A minibinder for a GntR family transcriptional regulator from Alicyclobacillus

A surface that mixes charged and nonpolar groups poses a choice at every contact. A binder can pair a charge with its opposite, at the cost of stripping water from both, or cover the greasy atoms nearby. The site on this Alicyclobacillus GntR family regulator is such a surface, with arginines and other polar residues set among valines, an alanine and a tyrosine.

The target sequence is MMAVWLQVDPRSPTPVYQQIVDGIKGAVAAGWLKPGDRLPSVRDLAVSLAINHNTVAKAYQELERSRVIEVVRGRGTFVASPGQRPPDVEERIEKLRDSLRLAWIEAYHLGLAEDEFERMFRQARDAARGAEGKEEM

The starting binder, 67 residues long, is SILEEIVKEYLPILIKYIEEESKKSDDGDPIMYAREEVKEKLKEKYSRETAYDILAAVLDAYIAQNN

This is the structural model for those sequences.
């Protein structure tokens, strides 16, 4: 059960540290990891995944940079609280808006209709929310 | 390069903090705690994003020395 929300495949073309980043982001978006939940230490996660602890440290650094997790010295590493809004939220939202703009431009050149693109977004959102967790509702 | 000179300045600081955190009798995560200390020092001189760019380079240099 613990391994369900985070698994890595060293044979994947995606770097392992990026798989860890994406997996934790996905688990938070799906509600499997909640704000305030404690994450394993770098050492413990590395043992659990049978990978180099430096790879986990790199992933945790990226997650902290993205404000997905928070490192509290002497206390551990935690899923970031919703009340820890960064000072640059508006900048991050604008970057997100730019990413959506670029995605639509690519969809347009692929010949997708607007409703097809909107449906694609909804499917991606639902997958990230753990639509695969049908047993949980 | 300027980044290489900054890394040379902060890598020994990271190593020192890792050693200090490793001596504490707990289940802590010394590399992450040391990294937080270096991050706070960097933020005294650099913007948040620049501090994270430098910190990533320092961590990569640490990893390279210890592999």
């Amino acid at each position: 059960m613990m391994a369900v929300w985070l698994q890595v495949d060293p044979r994947s073309p995606t770097p392992v540290y990026q798989q860890i980043v994406d997996g934790i982001k996905g688990a938070v978006a799906a509600g499997w990891l909640k704000p305030g939940d404690r994450l394993p230490s770098v050492r413990d996660l590395a043992v659990s995944l049978a990978i180099n602890h430096n790879t986990v440290a790199k992933a945790y650094q990226e997650l902290e940079r993205s404000r997905v997790i928070e490192v509290v010295r002497g206390r551990g590493t935690f899923v970031a609280s919703p009340g820890q809004r960064p000072p640059d939220v508006e900048e991050r939202i604008e970057k997100l808006r730019d990413s959506l703009r670029l995605a639509w431009i690519e969809a347009y050149h692929l010949g997708l209709a607007e409703d097809e693109f909107e449906r694609m977004f909804r499917q991606a959102r639902d997958a990230a929310r753990g639509a695969e967790g049908k047993e949980e509702m | 390069s300027i980044l290489e000179e900054i890394v040379k300045e902060y890598l020994p600081i990271l190593i020192k903090y890792i050693e200090e955190e490793s001596k504490k009798s707990d289940d802590g995560d010394p590399i992450m705690y040391a990294r937080e200390e270096v991050k706070e020092k960097l933020k005294e001189k650099y913007s948040r994003e620049t501090a994270y760019d430098i910190l990533a380079a320092v961590l990569d240099a640490y990893i390279a020395q210890n592999n």

Every structure and every effect on binding described here comes from a model's prediction, not from measurement. Each round alters the parent sequence, the best design so far, and is compared with it.

Round 1 makes the binder replacements K24->D, M32->L, Y33->D and D53->E. K24 lies near the like-charged target R73, and D53 pairs with target R65. On the second helix, M32 nestles against target V42, A57, Y60 and V71, while Y33 covers V71, R73, G74 and G76 and hydrogen bonds to the target backbone. The set is predicted to destabilize the complex and is dropped. No reliable pose emerges. Trading a well-surrounded ring for a carboxylate is a plausible cause, though it is not tested alone.

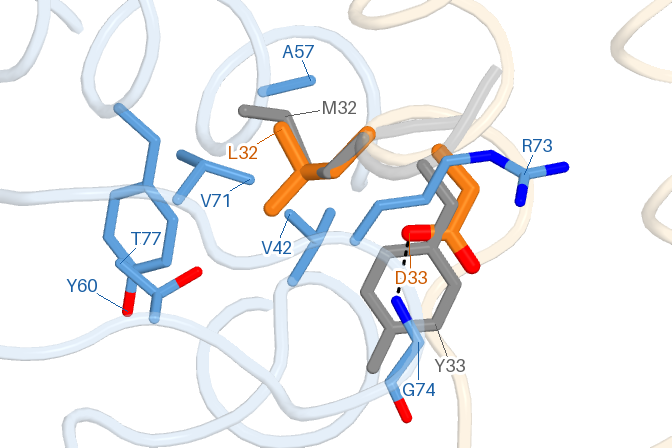
M32->L and Y33->D near target V42, Y60, V71 and R73, with old side chains gray, new ones orange and target residues blue. These views use one predicted model apiece and draw its polar contacts as dashes; the text goes by what most predictions agree on, which may be fewer bonds.

Round 2 tries E37->Y, removing a salt bridge from the second helix to target R73. The predicted effect is neutral, and the parent stays. The tyrosine only grazes R73, suggesting that this ion pair is dispensable.

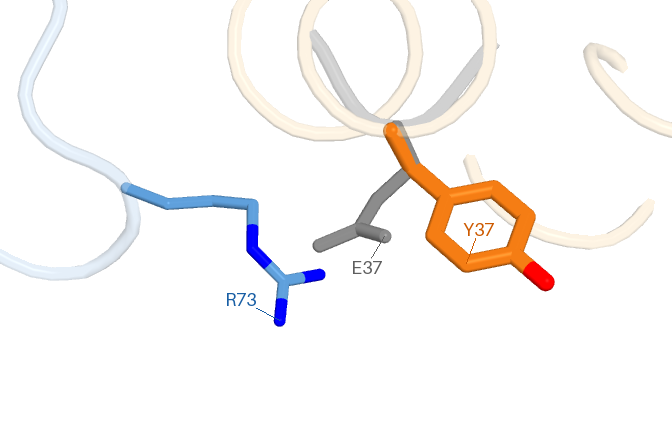
E37->Y beside target R73.

Round 3 combines I31->Y, Y33->F, Y52->W and L59->R. I31 touches target A57, and Y33 lies over the stretch from V71 to G76. On the third helix, Y52 hydrogen bonds to target E64 and leans on R65, while L59 meets Q61. These replacements are expected to hurt and are discarded. The model cannot place the binder with confidence, so crowding and lost hydroxyl groups remain only possible explanations.

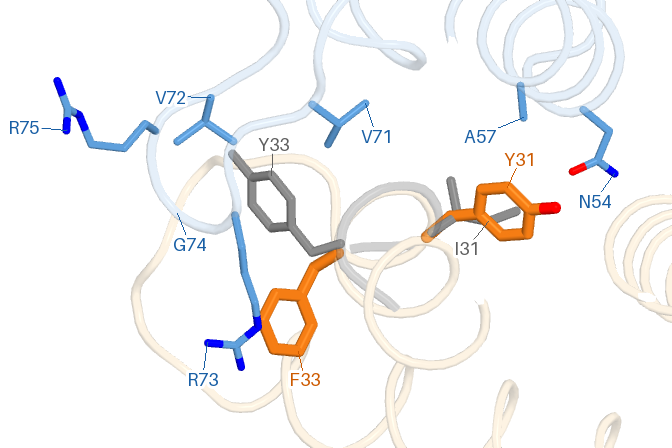
Y33->F and I31->Y, overlaid on the earlier pose, near target N54, A57, V71 and R73.

Round 4 introduces D29->E, R35->N, E49->L and A56->K. Loop residue D29 contacts target S41 and the V42 backbone, R35 engages target Q61 and E64, E49 pairs with target R65, and A56 brushes target Q61. The variant is predicted to destabilize the complex and is set aside. Several polar contacts are disturbed at once, and without a dependable pose none can be singled out.

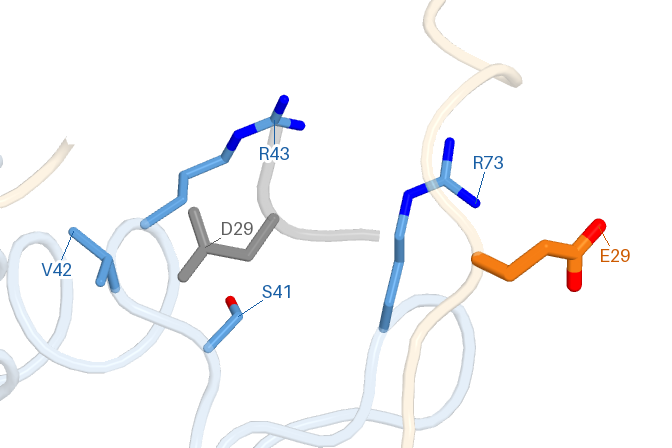
D29->E, overlaid on the earlier pose, near target S41, V42 and R43.

Round 5 joins D29->S, Y33->D, E37->Y and E49->L, at positions facing target V42, the V71 to G76 stretch, R73 and R65, respectively. This combination is expected to hurt and is not kept. The pose is again uncertain. Since E37->Y is tolerated alone, suspicion falls on the others, including the Y33->D shared with round 1.

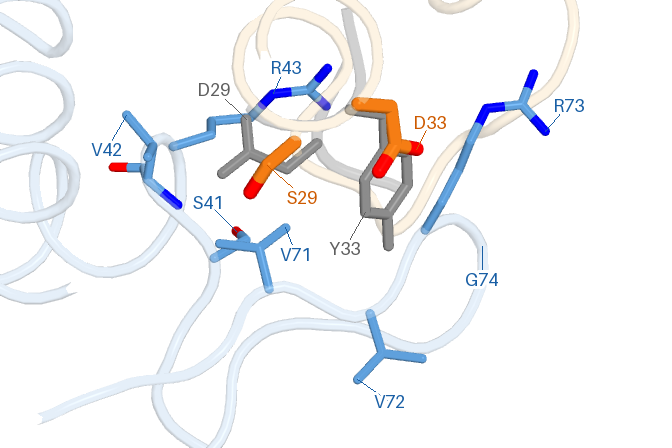
Y33->D and D29->S, overlaid on the earlier pose, near target S41, V42, V71 and R73.

Round 6 tests E37->I, again removing the salt bridge to target R73. Predicted binding is essentially unchanged, so E37 remains. Isoleucine rests against the arginine, and nonpolar contact apparently serves about as well as charge here.

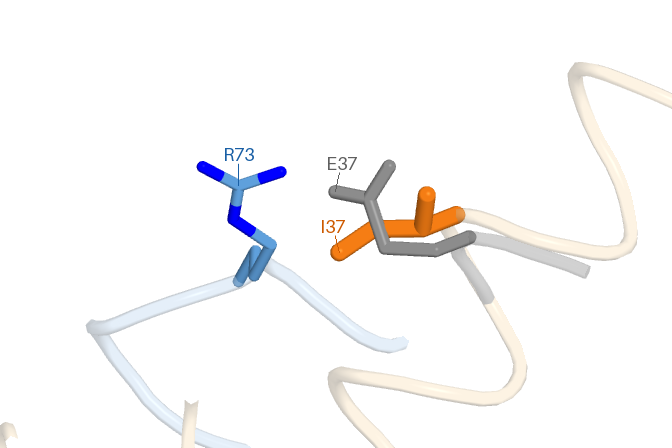
E37->I beside target R73.

Round 7 makes E36->L on the second helix, where the glutamate touches target V71 and sits near target E64. The replacement is predicted to stabilize the complex and enters the parent sequence. Leucine contacts target R73. Elsewhere, binder L55 reaches target Q61 and binder D60 pairs with target K58, although Y33 loses some contact with target G76. Relief of repulsion between the glutamates is a likely reason for the gain.

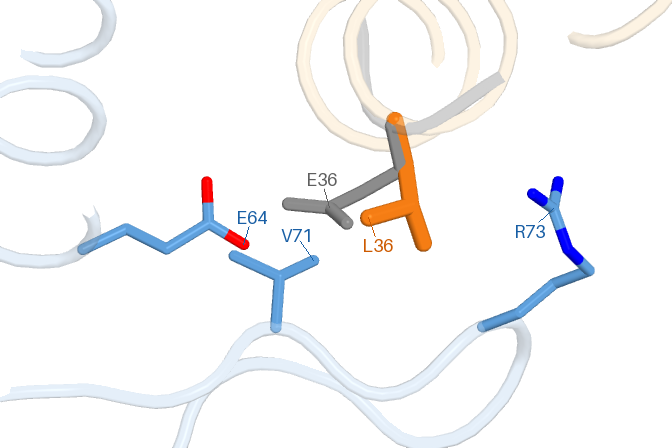
E36->L near target E64, V71 and R73, with the old binder overlaid on the new pose.

Round 8 turns to its neighbor with R35->L. The arginine hydrogen bonds to target Q61 and forms a salt bridge with target E64. Leucine is expected to help greatly and is carried forward. It still lies against Q61, while binder I31 gains contact with target V42 and Y33 gains a hydrogen bond to the target R75 backbone. A compact, helix-favoring side chain may seat this helix better than a flexible one that is costly to dehydrate.

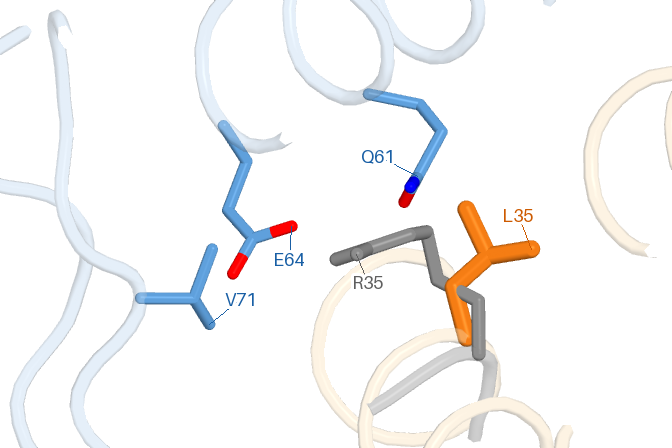
R35->L near target Q61, E64 and V71.

Round 9 tries I63->L on the third helix, where isoleucine touches target N54 and K58. The change is expected to hurt, and I63 is retained. Leucine keeps N54 but loses K58. As the two residues are isomers, the position of the branch probably matters.

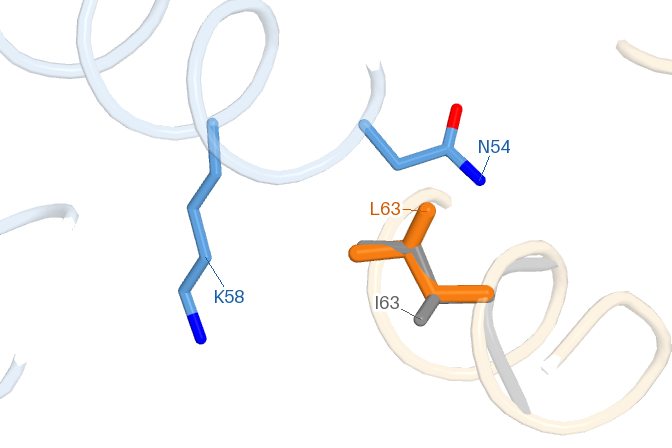
I63->L near target N54 and K58, with the old binder overlaid on the new pose.

Round 10 makes Q65->E at a binder position with no lasting target contact. The prediction scarcely moves, and the parent stands. The glutamate also finds no partner.

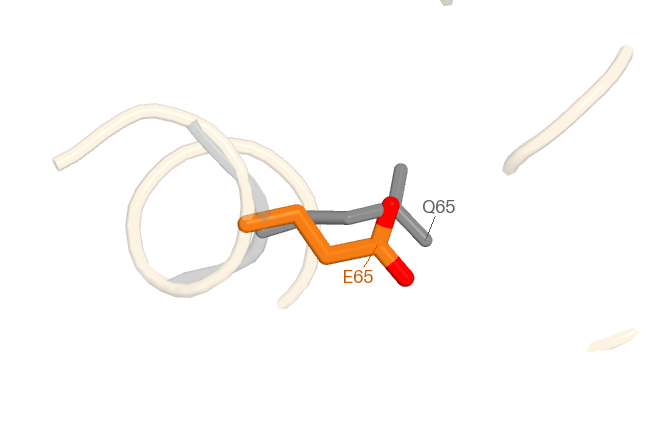
Q65->E, with no target residue close enough to draw.

Round 11 tests D29->S alone. In this parent, the aspartate touches target S41 and hydrogen bonds to T77 and the V42 backbone. Serine is expected neither to help nor to hurt and is not adopted. It preserves the V42 bond, and binder D26 and G28 engage target R43, perhaps offsetting the lost contacts, which include the Y33 bond to target R75.

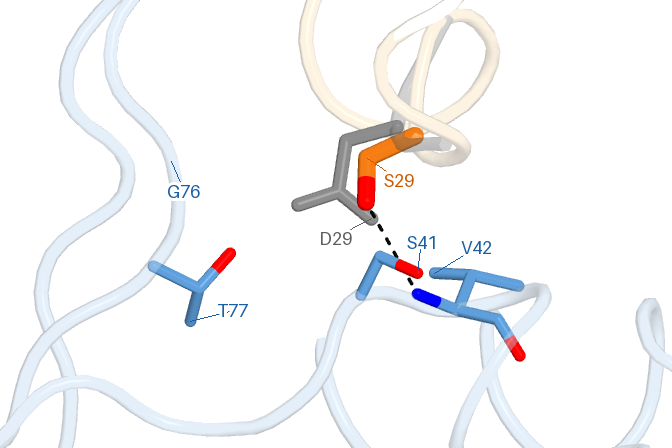
D29->S near target S41, V42 and T77.

Round 12 combines L36->Q, E37->D, D60->V and Y62->F. L36 now lightly touches target V71 and R73, E37 and D60 pair with target R73 and K58, and Y62 skims target N54. The set is predicted to destabilize the complex severely and is rejected. Q36 hydrogen bonds to target E64 and the V71 backbone, D37 keeps its salt bridge, and F62 meets N54. However, V60 cannot pair with K58, and binder Y33 and Y52 both lose hydrogen bonds. The new polar contacts apparently do not repay these losses.

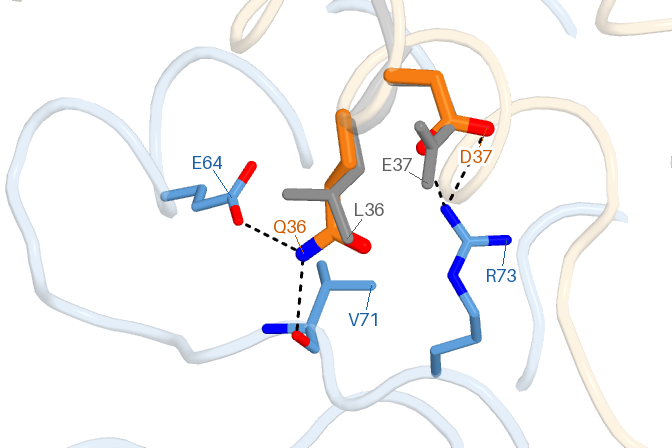
L36->Q and E37->D near target E64, V71 and R73, with the old binder overlaid on the new pose.

Round 13 brings K24->Y, L35->H, E37->Y and E49->H. K24 and E37 face target R73, L35 rests on target Q61, and E49 pairs with target R65. Together they are expected to hurt badly, and the parent is kept. Neither new tyrosine holds the target, H49 trades R65 for target E94, and H35 touches Q61 and hydrogen bonds to target E64. Binder Y33 loses its bond to target R75. Restoring polarity at 35 may undo the earlier gain, but the lost R65 pairing could also contribute.

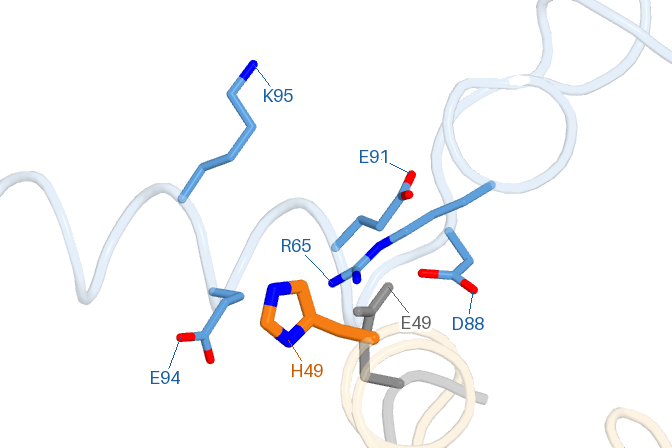
E49->H near target R65, E91 and E94.

Round 14 makes the binder replacements K16->E, E21->Y, P30->D and A64->E. Only E21, on the first helix, has a steady contact, a salt bridge to target R73. The group is predicted to stabilize the complex, and all four join the parent sequence. Y21 lies against R73, as does L36, and binder D26 and G28 engage target R43. The new acids make no steady contacts. An aromatic ring suits arginine, and added negative charge may suit this basic site, but the credit cannot be divided.

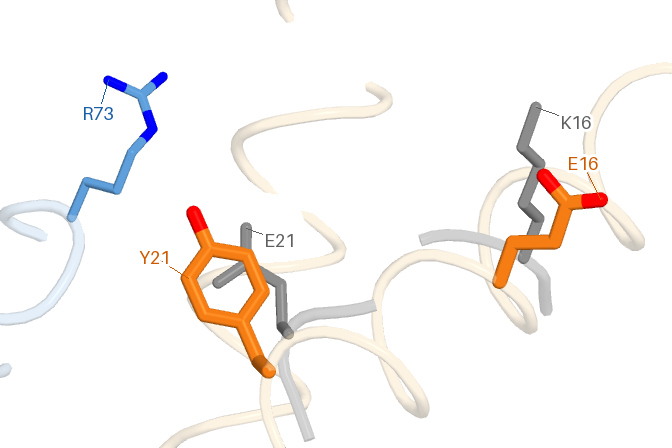
E21->Y and K16->E, with target R73.

Round 15 tries D27->I, Y33->H, L36->M and D53->Q. D27 grazes target S41, R43 and G74, Y33 bonds to the target backbone at R75 and G76, L36 touches target R73, and D53 pairs with target R65. A large destabilization is predicted, and the variant is dropped. I27 meets G74 and M36 contacts V71 and R73, but H33 shifts its bonds to target V72 and G74, Q53 disengages, and the loop releases R43. Weakening several anchors at once probably explains the result.

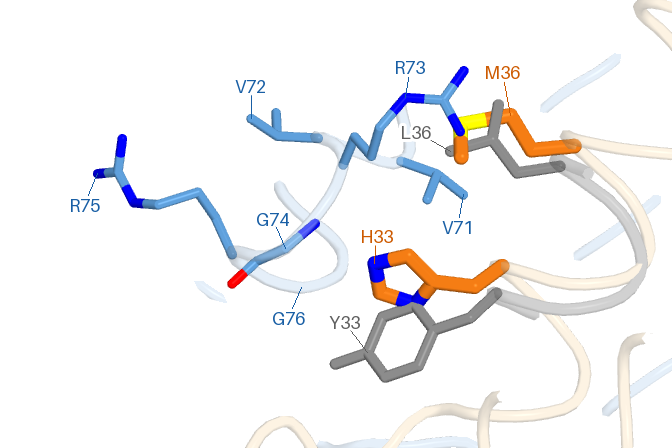
Y33->H and L36->M near target V71, V72, R73, G74, R75 and G76.

Round 16 repeats Q65->E on the newer parent, where the glutamine still lacks a steady partner. Predicted binding holds level, and Q65 stays. The glutamate likewise remains clear of the target.

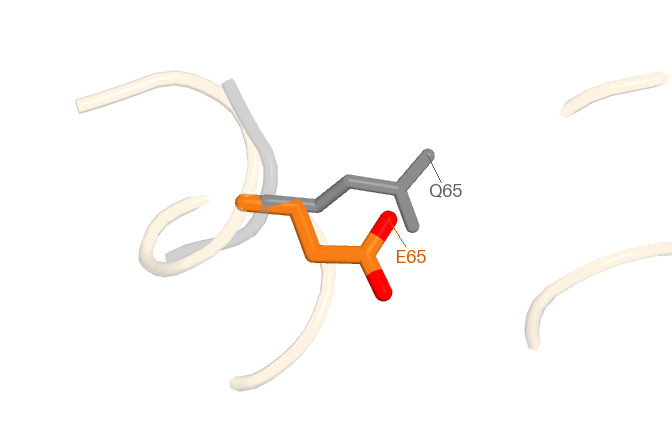
Q65->E in the newer parent, with no target residue near enough to show.

Round 17 makes K23->E on the first helix, where the lysine has no persistent target contact. No appreciable effect is predicted, and it is not adopted. The glutamate contacts nothing on the target either, so added negative charge does not seem sufficient in itself.

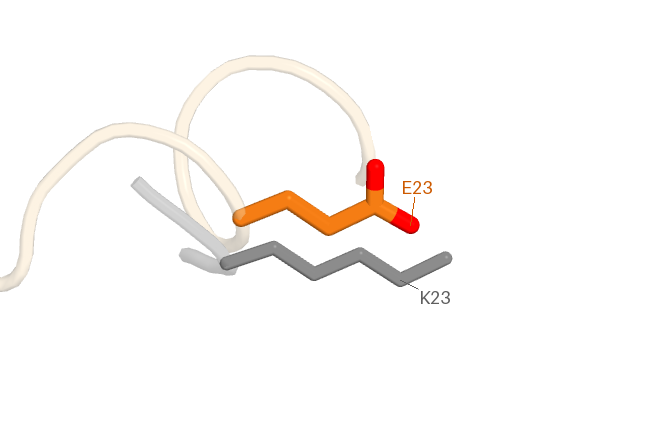
K23->E, with no target residue within drawing range.

The best design is that of round 14, carrying K16->E, E21->Y, P30->D, R35->L, E36->L and A64->E. Its interface is confidently modelled, and it is predicted to bind far better than the start.

Its sequence is SILEEIVKEYLPILIEYIEEYSKKSDDGDDIMYALLEVKEKLKEKYSRETAYDILAAVLDAYIEQNN

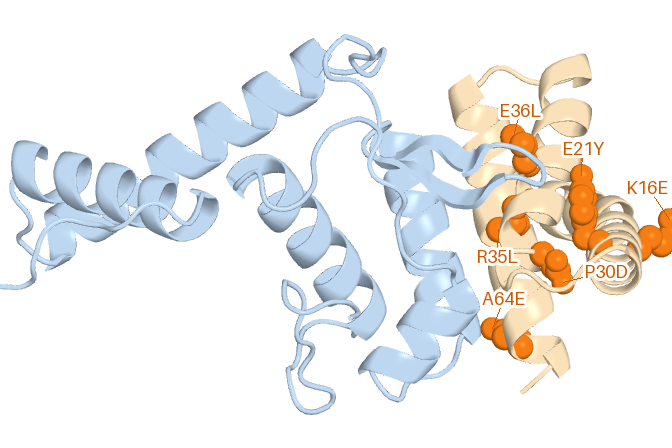
The final complex, with the target pale blue, the binder pale orange and side chains that differ from the start as orange spheres.

For this target, the predictions favor a largely nonpolar second helix. Binder I31 and M32 cover the patch around target V42 and A57, and Y33 lies over target V71 to G76 while hydrogen bonding to the backbone. Every variant lacking Y33 fares worse, though always alongside other changes. The clearest evidence supports leucine at 35, against target Q61, and at 36, in place of an acid near target E64.

Around this core, the favored design sets Y21 against target R73, loop residues D26, G28 and D29 against target S41 to R43, and β-branched I63 against target N54. Binder acids E49 and D53 meet target R65, D60 meets target K58, and K39 and Y52 meet target E64, although none of these five is tested alone. Positions 23, 29, 37 and 65 tolerate the single replacements tried. The predictions argue against restoring the charged residues at 35 and 36, placing leucine at 63, or disturbing Y33 and the acids facing target R65 together.